# Edits to a nanobody against a cyanobacterial calcium-binding protein

Target, a calcium-binding protein from Cyanophyceae (possibly one domain of it): MRDGRQFIGNNQILNTGSGNDTVNVRFAVGGNNIRTASGNDIVYAGTNNRIDTGAGDDILFLGSASGNNIVTGGSGQDLFWITENDALLPANTNIIADYRANQGDLIGFFSTSLSWDSLGTDWDYRQAGANTIIEAFGQDMAILNGINASTLTQANFIFN

Starting nanobody, numbered sequentially rather than by an antibody scheme: QVQLQESGGGLVQAGGSLRLSCAASGNTFGIFTMGWYRQAPGKERELVAGITVFGSISYADSVKGRFTISRDNAKNTVYLQMNSLKPEDTAVYYCAVKSTVFDGRIRLVDYWGQGTQVTVSS

Every structure and binding outcome here is computed rather than measured.

## Thr100Val

Each variant is compared with the reference, the best design so far, initially the starting nanobody. What does Thr100Val do in CDR3?

Prediction: It is predicted to be strongly deleterious. Threonine rests against target Ile59, whereas the variant has no reliable binding pose. Valine is similar in shape, so the lost hydroxyl may matter, though the contacts do not show why.

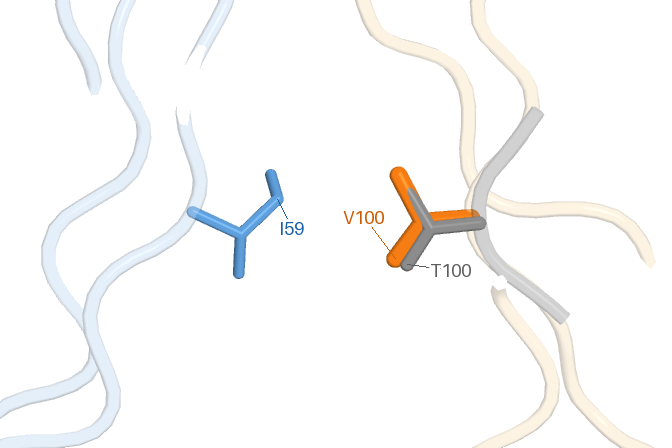
Thr100Val beside Ile59, with the old side chain gray, the new one orange and target residues blue. Dashes in these pictures mark polar contacts in a single prediction; only those that persist from model to model count as bonds in the text.

## Thr52Asn

How does Thr52Asn in CDR2 fare?

Prediction: This edit is predicted to be beneficial and joins the reference. Both residues lie against target Phe110. Asparagine's amide offers more hydrogen-bonding options, but the unchanged contact does not explain the gain.

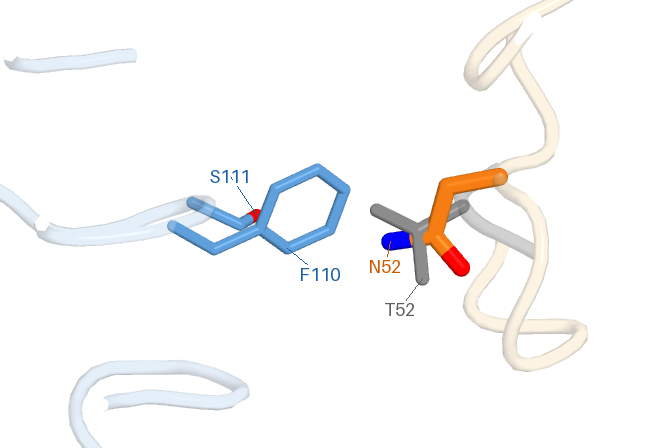
Thr52Asn with target Phe110 and Ser111.

## Ile106Val

What follows from Ile106Val in CDR3?

Prediction: The effect is predicted to be strongly deleterious. Isoleucine touches the target's Gln77, Leu79 and Leu106; with valine, the nanobody cannot be placed with confidence. One carbon less may leave this largely nonpolar patch underfilled.

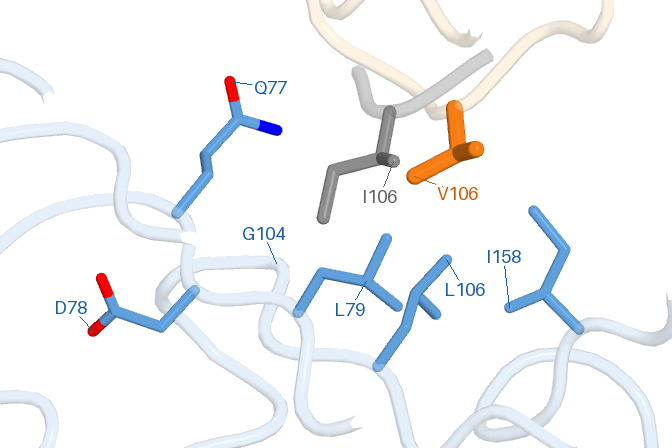
Ile106Val laid onto the earlier pose, near target Gln77, Leu79 and Leu106.

## Phe54Ala

What happens with Phe54Ala in CDR2?

Prediction: Alanine is predicted to be highly deleterious. The phenylalanine sits among target Arg26, Tyr44, Phe61, Glu84 and Phe110, and no dependable pose emerges without it. A methyl group probably cannot replace a ring in this aromatic cluster.

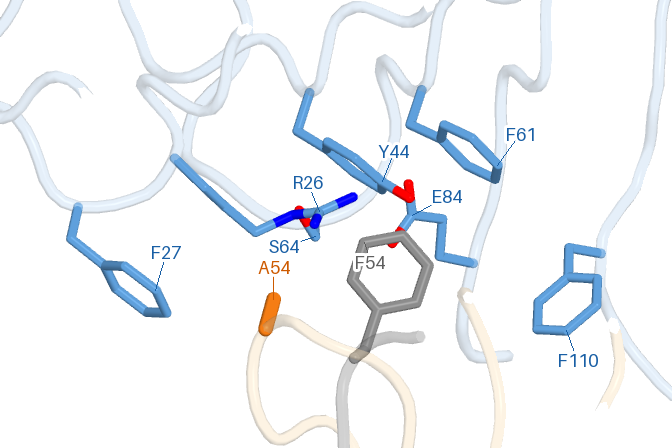
Phe54Ala with target Arg26, Tyr44, Phe61, Glu84 and Phe110.

## Phe102Asn

How does Phe102Asn in CDR3 compare with the reference?

Prediction: It is predicted to be strongly deleterious. The ring lies across target Asp57, Ile59 and Gln77, while the variant's pose is uncertain. A small amide presumably covers this surface poorly.

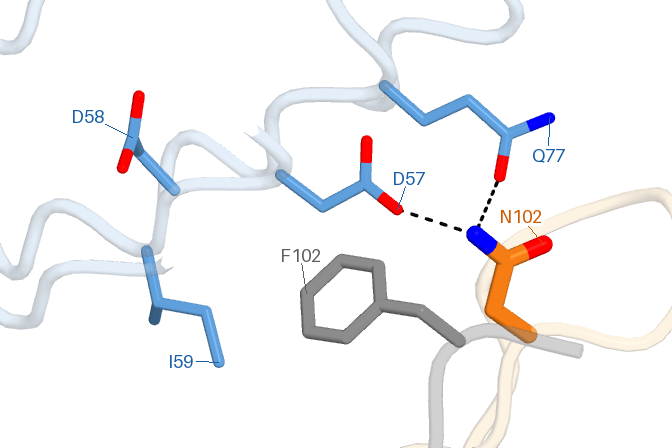
Phe102Asn with target Asp57, Ile59 and Gln77.

## Phe54Glu

What is the effect of Phe54Glu in CDR2?

Prediction: This substitution is predicted to be severely deleterious, leaving no trustworthy pose. Glutamate could in principle pair with target Arg26, but it gives up the ring that meets Tyr44, Phe61 and Phe110 and may also repel Glu84.

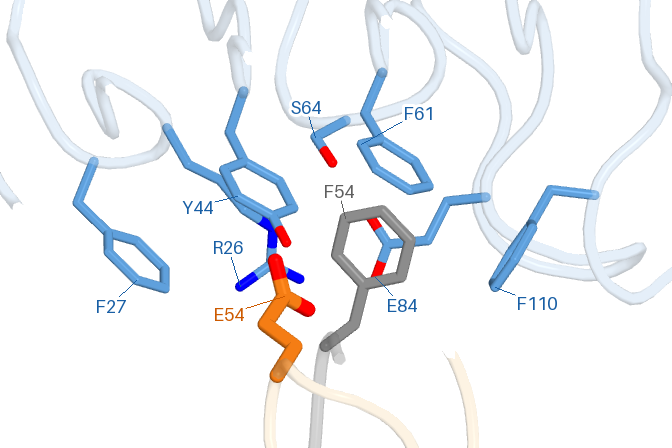
Phe54Glu laid onto the earlier pose, among target Arg26, Tyr44, Phe61, Glu84 and Phe110.

## Leu108Tyr

What does Leu108Tyr do in CDR3?

Prediction: Tyrosine is predicted to be strongly deleterious. Leucine nestles against target Trp81 and Ile158, but the variant finds no convincing placement. A longer, rigid ring with a polar tip may fit this hydrophobic spot badly.

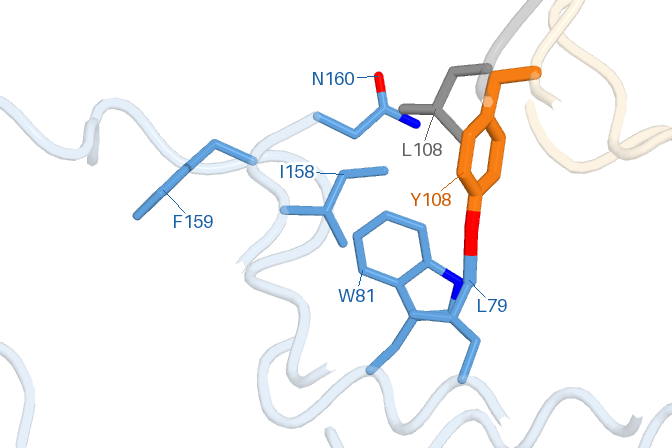
Leu108Tyr with target Trp81 and Ile158.

## Phe102Ile

How does Phe102Ile in CDR3 fare?

Prediction: The edit is predicted to be deleterious, though less so than asparagine. Isoleucine keeps contact with target Asp57 and reaches Asn40, but loses Ile59 and Gln77. A branched chain seems an incomplete substitute for the flat ring.

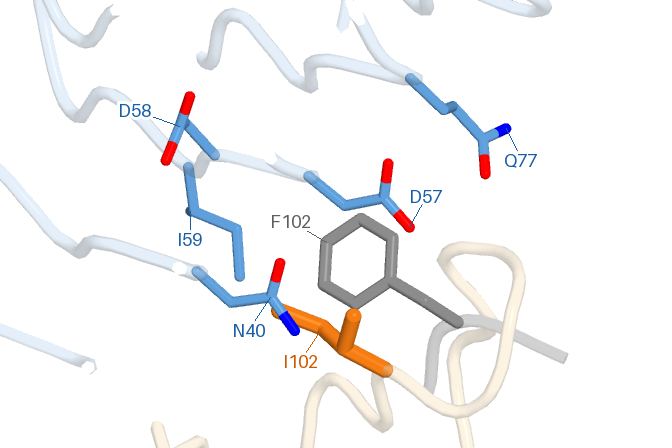
Phe102Ile with target Asn40, Asp57, Ile59 and Gln77.

## Phe29Arg

What follows from Phe29Arg in CDR1?

Prediction: Arginine is predicted to be beneficial, and the reference now carries it alongside Asn52. Phenylalanine only presses against target Asn20, Asp21, Asn40, Asp41 and Ile42. Arginine still touches Asn20 and Ile42, and it hydrogen-bonds to Thr22 and the backbones of Asp21 and Asn40. A long hydrogen-bond donor probably suits this polar, acidic patch better than a ring. Elsewhere, nanobody Ile31, Met34 and Asn76 gain contacts with target Met1.

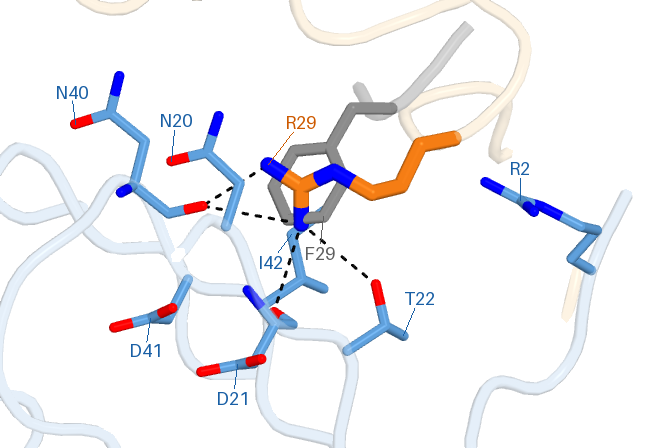
Phe29Arg with target Asn20, Asp21, Thr22, Asn40 and Ile42.

## Ile106Val with Arg29 present

What does the CDR3 edit Ile106Val do in the updated reference?

Prediction: Again it is predicted to be strongly deleterious. Here isoleucine contacts target Asp57, Ile59, Gln77, Asp78 and Leu79. Valine retains Leu79 and a backbone hydrogen bond to Gln77, and touches target Leu106, but loses the other packing. Nanobody Phe102 also leaves target Ile42. The shorter side chain apparently cannot span the site.

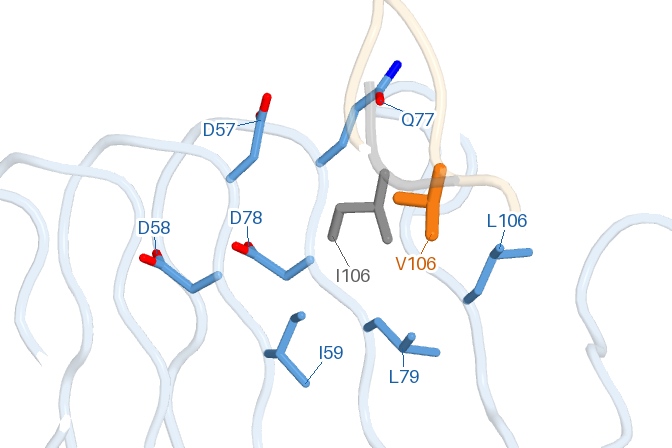
Ile106Val with target Asp57, Ile59, Gln77, Asp78 and Leu79.

## Gly30Ala

What happens with Gly30Ala in CDR1?

Prediction: This change is predicted to be neutral, so the reference keeps glycine. Either residue only grazes target Ile42, which probably leaves room for a methyl group. Other contacts shift with little net effect: nanobody Val53 gains target Phe110, for example, while nanobody Ile106 loses target Ile59.

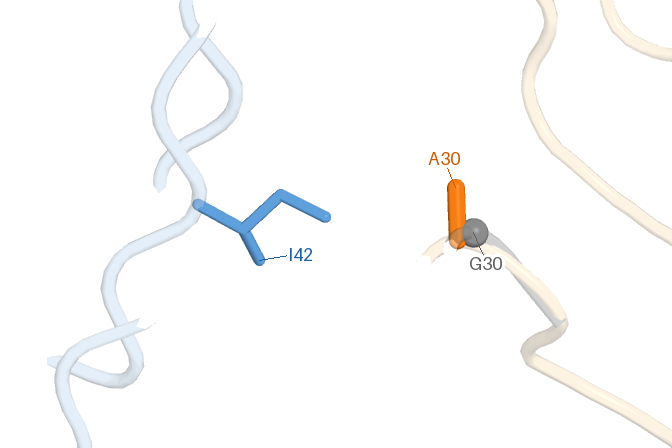
Gly30Ala beside target Ile42.

## Phe54Arg

How does Phe54Arg in CDR2 fare?

Prediction: It is predicted to be highly deleterious, with no credible pose. Arginine might pair with target Glu84, but it brings like charge toward Arg26 and removes the ring from Tyr44, Phe61 and Phe110. Together with alanine and glutamate, it suggests that aromatic packing matters most here.

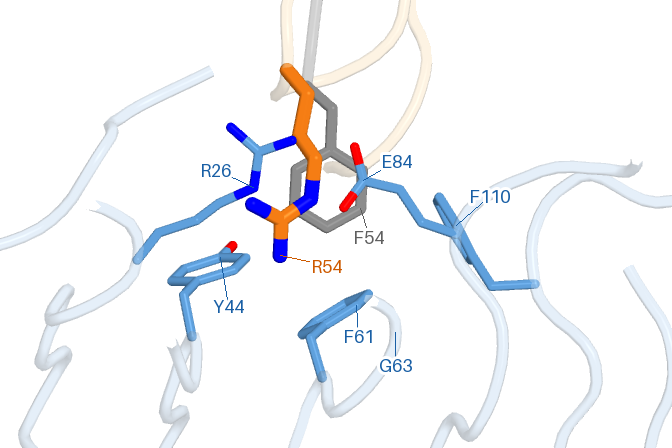
Phe54Arg laid onto the earlier pose, among target Arg26, Tyr44, Phe61, Glu84 and Phe110.

## Val53Pro

What is the effect of Val53Pro in CDR2?

Prediction: Proline is predicted to be strongly deleterious. Like valine, it contacts target Tyr44, but nanobody Ile31, Met34 and Asn73 lose target Met1, while nanobody Phe32 gains target Phe61. Proline restricts the backbone and may reshape the loop enough to shift the interface.

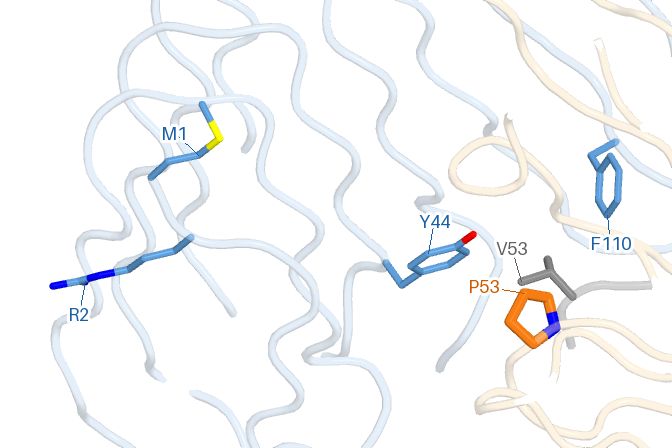
Val53Pro with target Met1, Tyr44 and Phe110.

## Ile106His

What does Ile106His do in CDR3?

Prediction: The edit is predicted to be severely deleterious. Isoleucine's packing from target Ile59 to Leu79 and its backbone bond to Gln77 give way to an uncertain pose. Since valine also fares poorly, the site probably depends on both size and aliphatic shape, which a polar ring does not match.

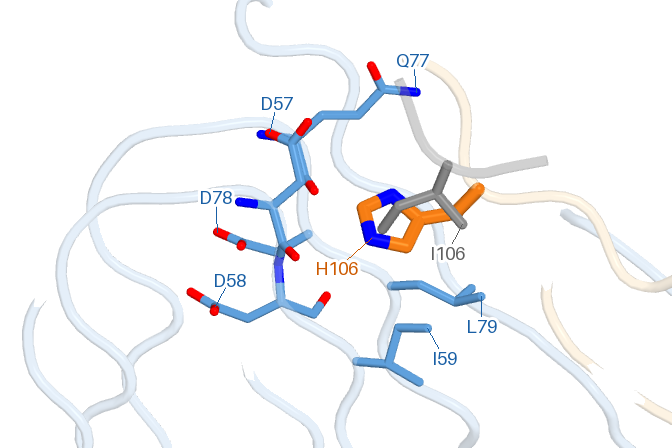
Ile106His with target Asp57, Ile59, Gln77, Asp78 and Leu79.

## Asn52Ala

What follows from Asn52Ala in CDR2?

Prediction: Alanine is predicted to be strongly deleterious. In the current reference, asparagine touches target Phe110 and hydrogen-bonds to Ser111; alanine keeps only the Phe110 contact. New contacts from nanobody Phe32 and Leu108 do not compensate. The amide's reach toward Ser111 may also explain its earlier advantage over threonine.

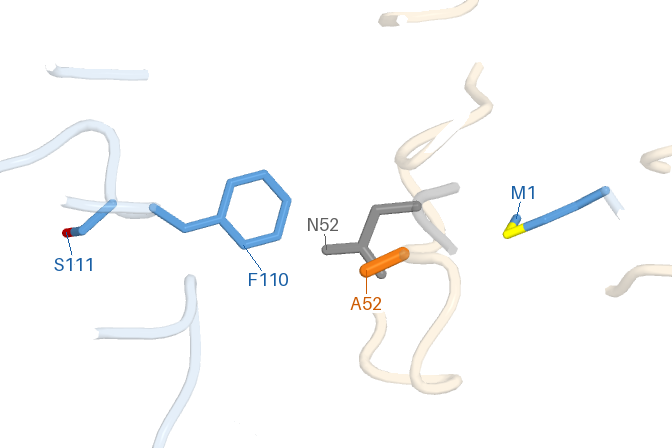
Asn52Ala with target Phe110 and Ser111.

## Leu108Asn

How does Leu108Asn in CDR3 compare with the reference?

Prediction: It is predicted to be highly deleterious, and no reliable pose remains. Asparagine is close to leucine in size, but its polar amide is likely a poor partner for target Trp81 and Ile158. Taken with tyrosine, this points to a compact, nonpolar side chain.

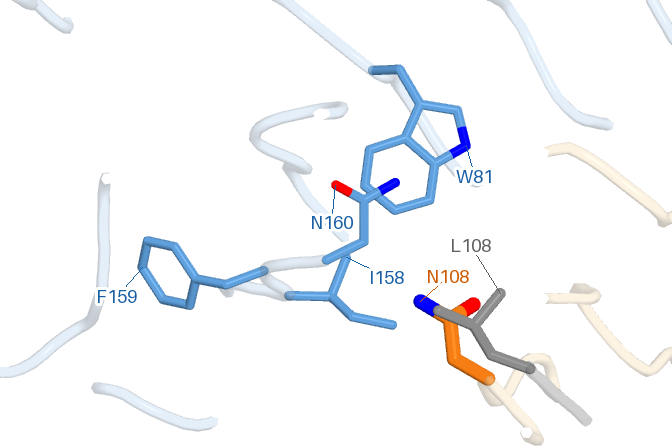
Leu108Asn with target Trp81 and Ile158.

## Gly104Arg

What happens with Gly104Arg in CDR3?

Prediction: This edit is predicted to be strongly deleterious. Both residues merely brush target Asp57, so the added charge gains no salt bridge, and nanobody Ile31, Met34 and Asn73 lose target Met1. Local contacts do not explain the size of the effect; the loop may need glycine's backbone freedom.

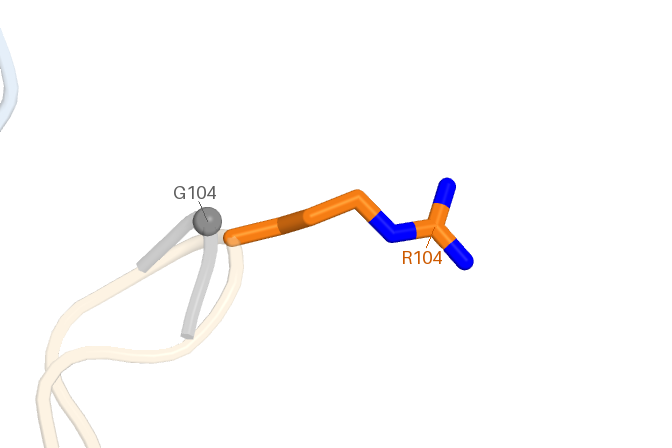
Gly104Arg, with no target residue close enough to be drawn.

## Phe102Glu

What is the effect of Phe102Glu in CDR3?

Prediction: Glutamate is predicted to be deleterious. The ring covers target Asn40, Ile42, Asp57 and Ile59, whereas glutamate makes no consistent contact, perhaps being repelled by Asp57. Nanobody Thr100 trades target Ile59 for Leu79 and Trp81. The contacts do not settle why the penalty is milder than for asparagine, which enters an earlier reference.

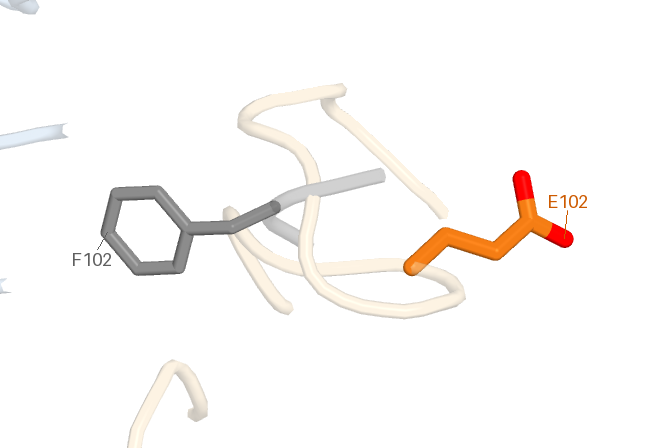
Phe102Glu with the old binder laid onto the new pose and no target residue close enough to be drawn.

## What the predictions favor

The best design carries Thr52Asn and Phe29Arg. It is predicted to bind far better than the starting nanobody, and its interface is modelled with confidence.

Final sequence: QVQLQESGGGLVQAGGSLRLSCAASGNTRGIFTMGWYRQAPGKERELVAGINVFGSISYADSVKGRFTISRDNAKNTVYLQMNSLKPEDTAVYYCAVKSTVFDGRIRLVDYWGQGTQVTVSS

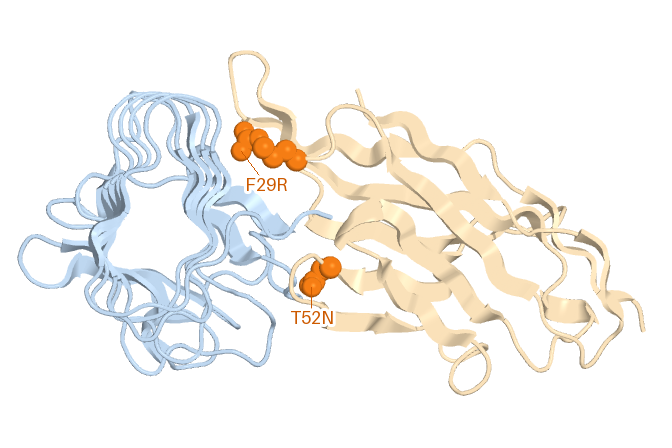
The whole final complex, with the target pale blue, the nanobody pale orange and the changed side chains, Arg29 and Asn52, as orange spheres.

The predictions favor a nonpolar core in the nanobody: aromatic Phe54 in the target's Tyr44, Phe61 and Phe110 cluster, the broad ring of Phe102 over target Asp57 and Ile59, the full length of Ile106 against target Ile59 and Leu79, and compact Leu108 against target Trp81 and Ile158. Around this core they favor side chains that hydrogen-bond, with Arg29 reaching target Asp21, Thr22 and Asn40, and Asn52 reaching target Ser111.

They also favor keeping the nanobody's Val53, Thr100 and Gly104, each tested with only one replacement, while position 30 accepts glycine or alanine. The changes to avoid are shrinking the core side chains, making them polar or charged, enlarging Leu108 to tyrosine, removing the amide at 52, and placing proline at 53 or arginine at 104.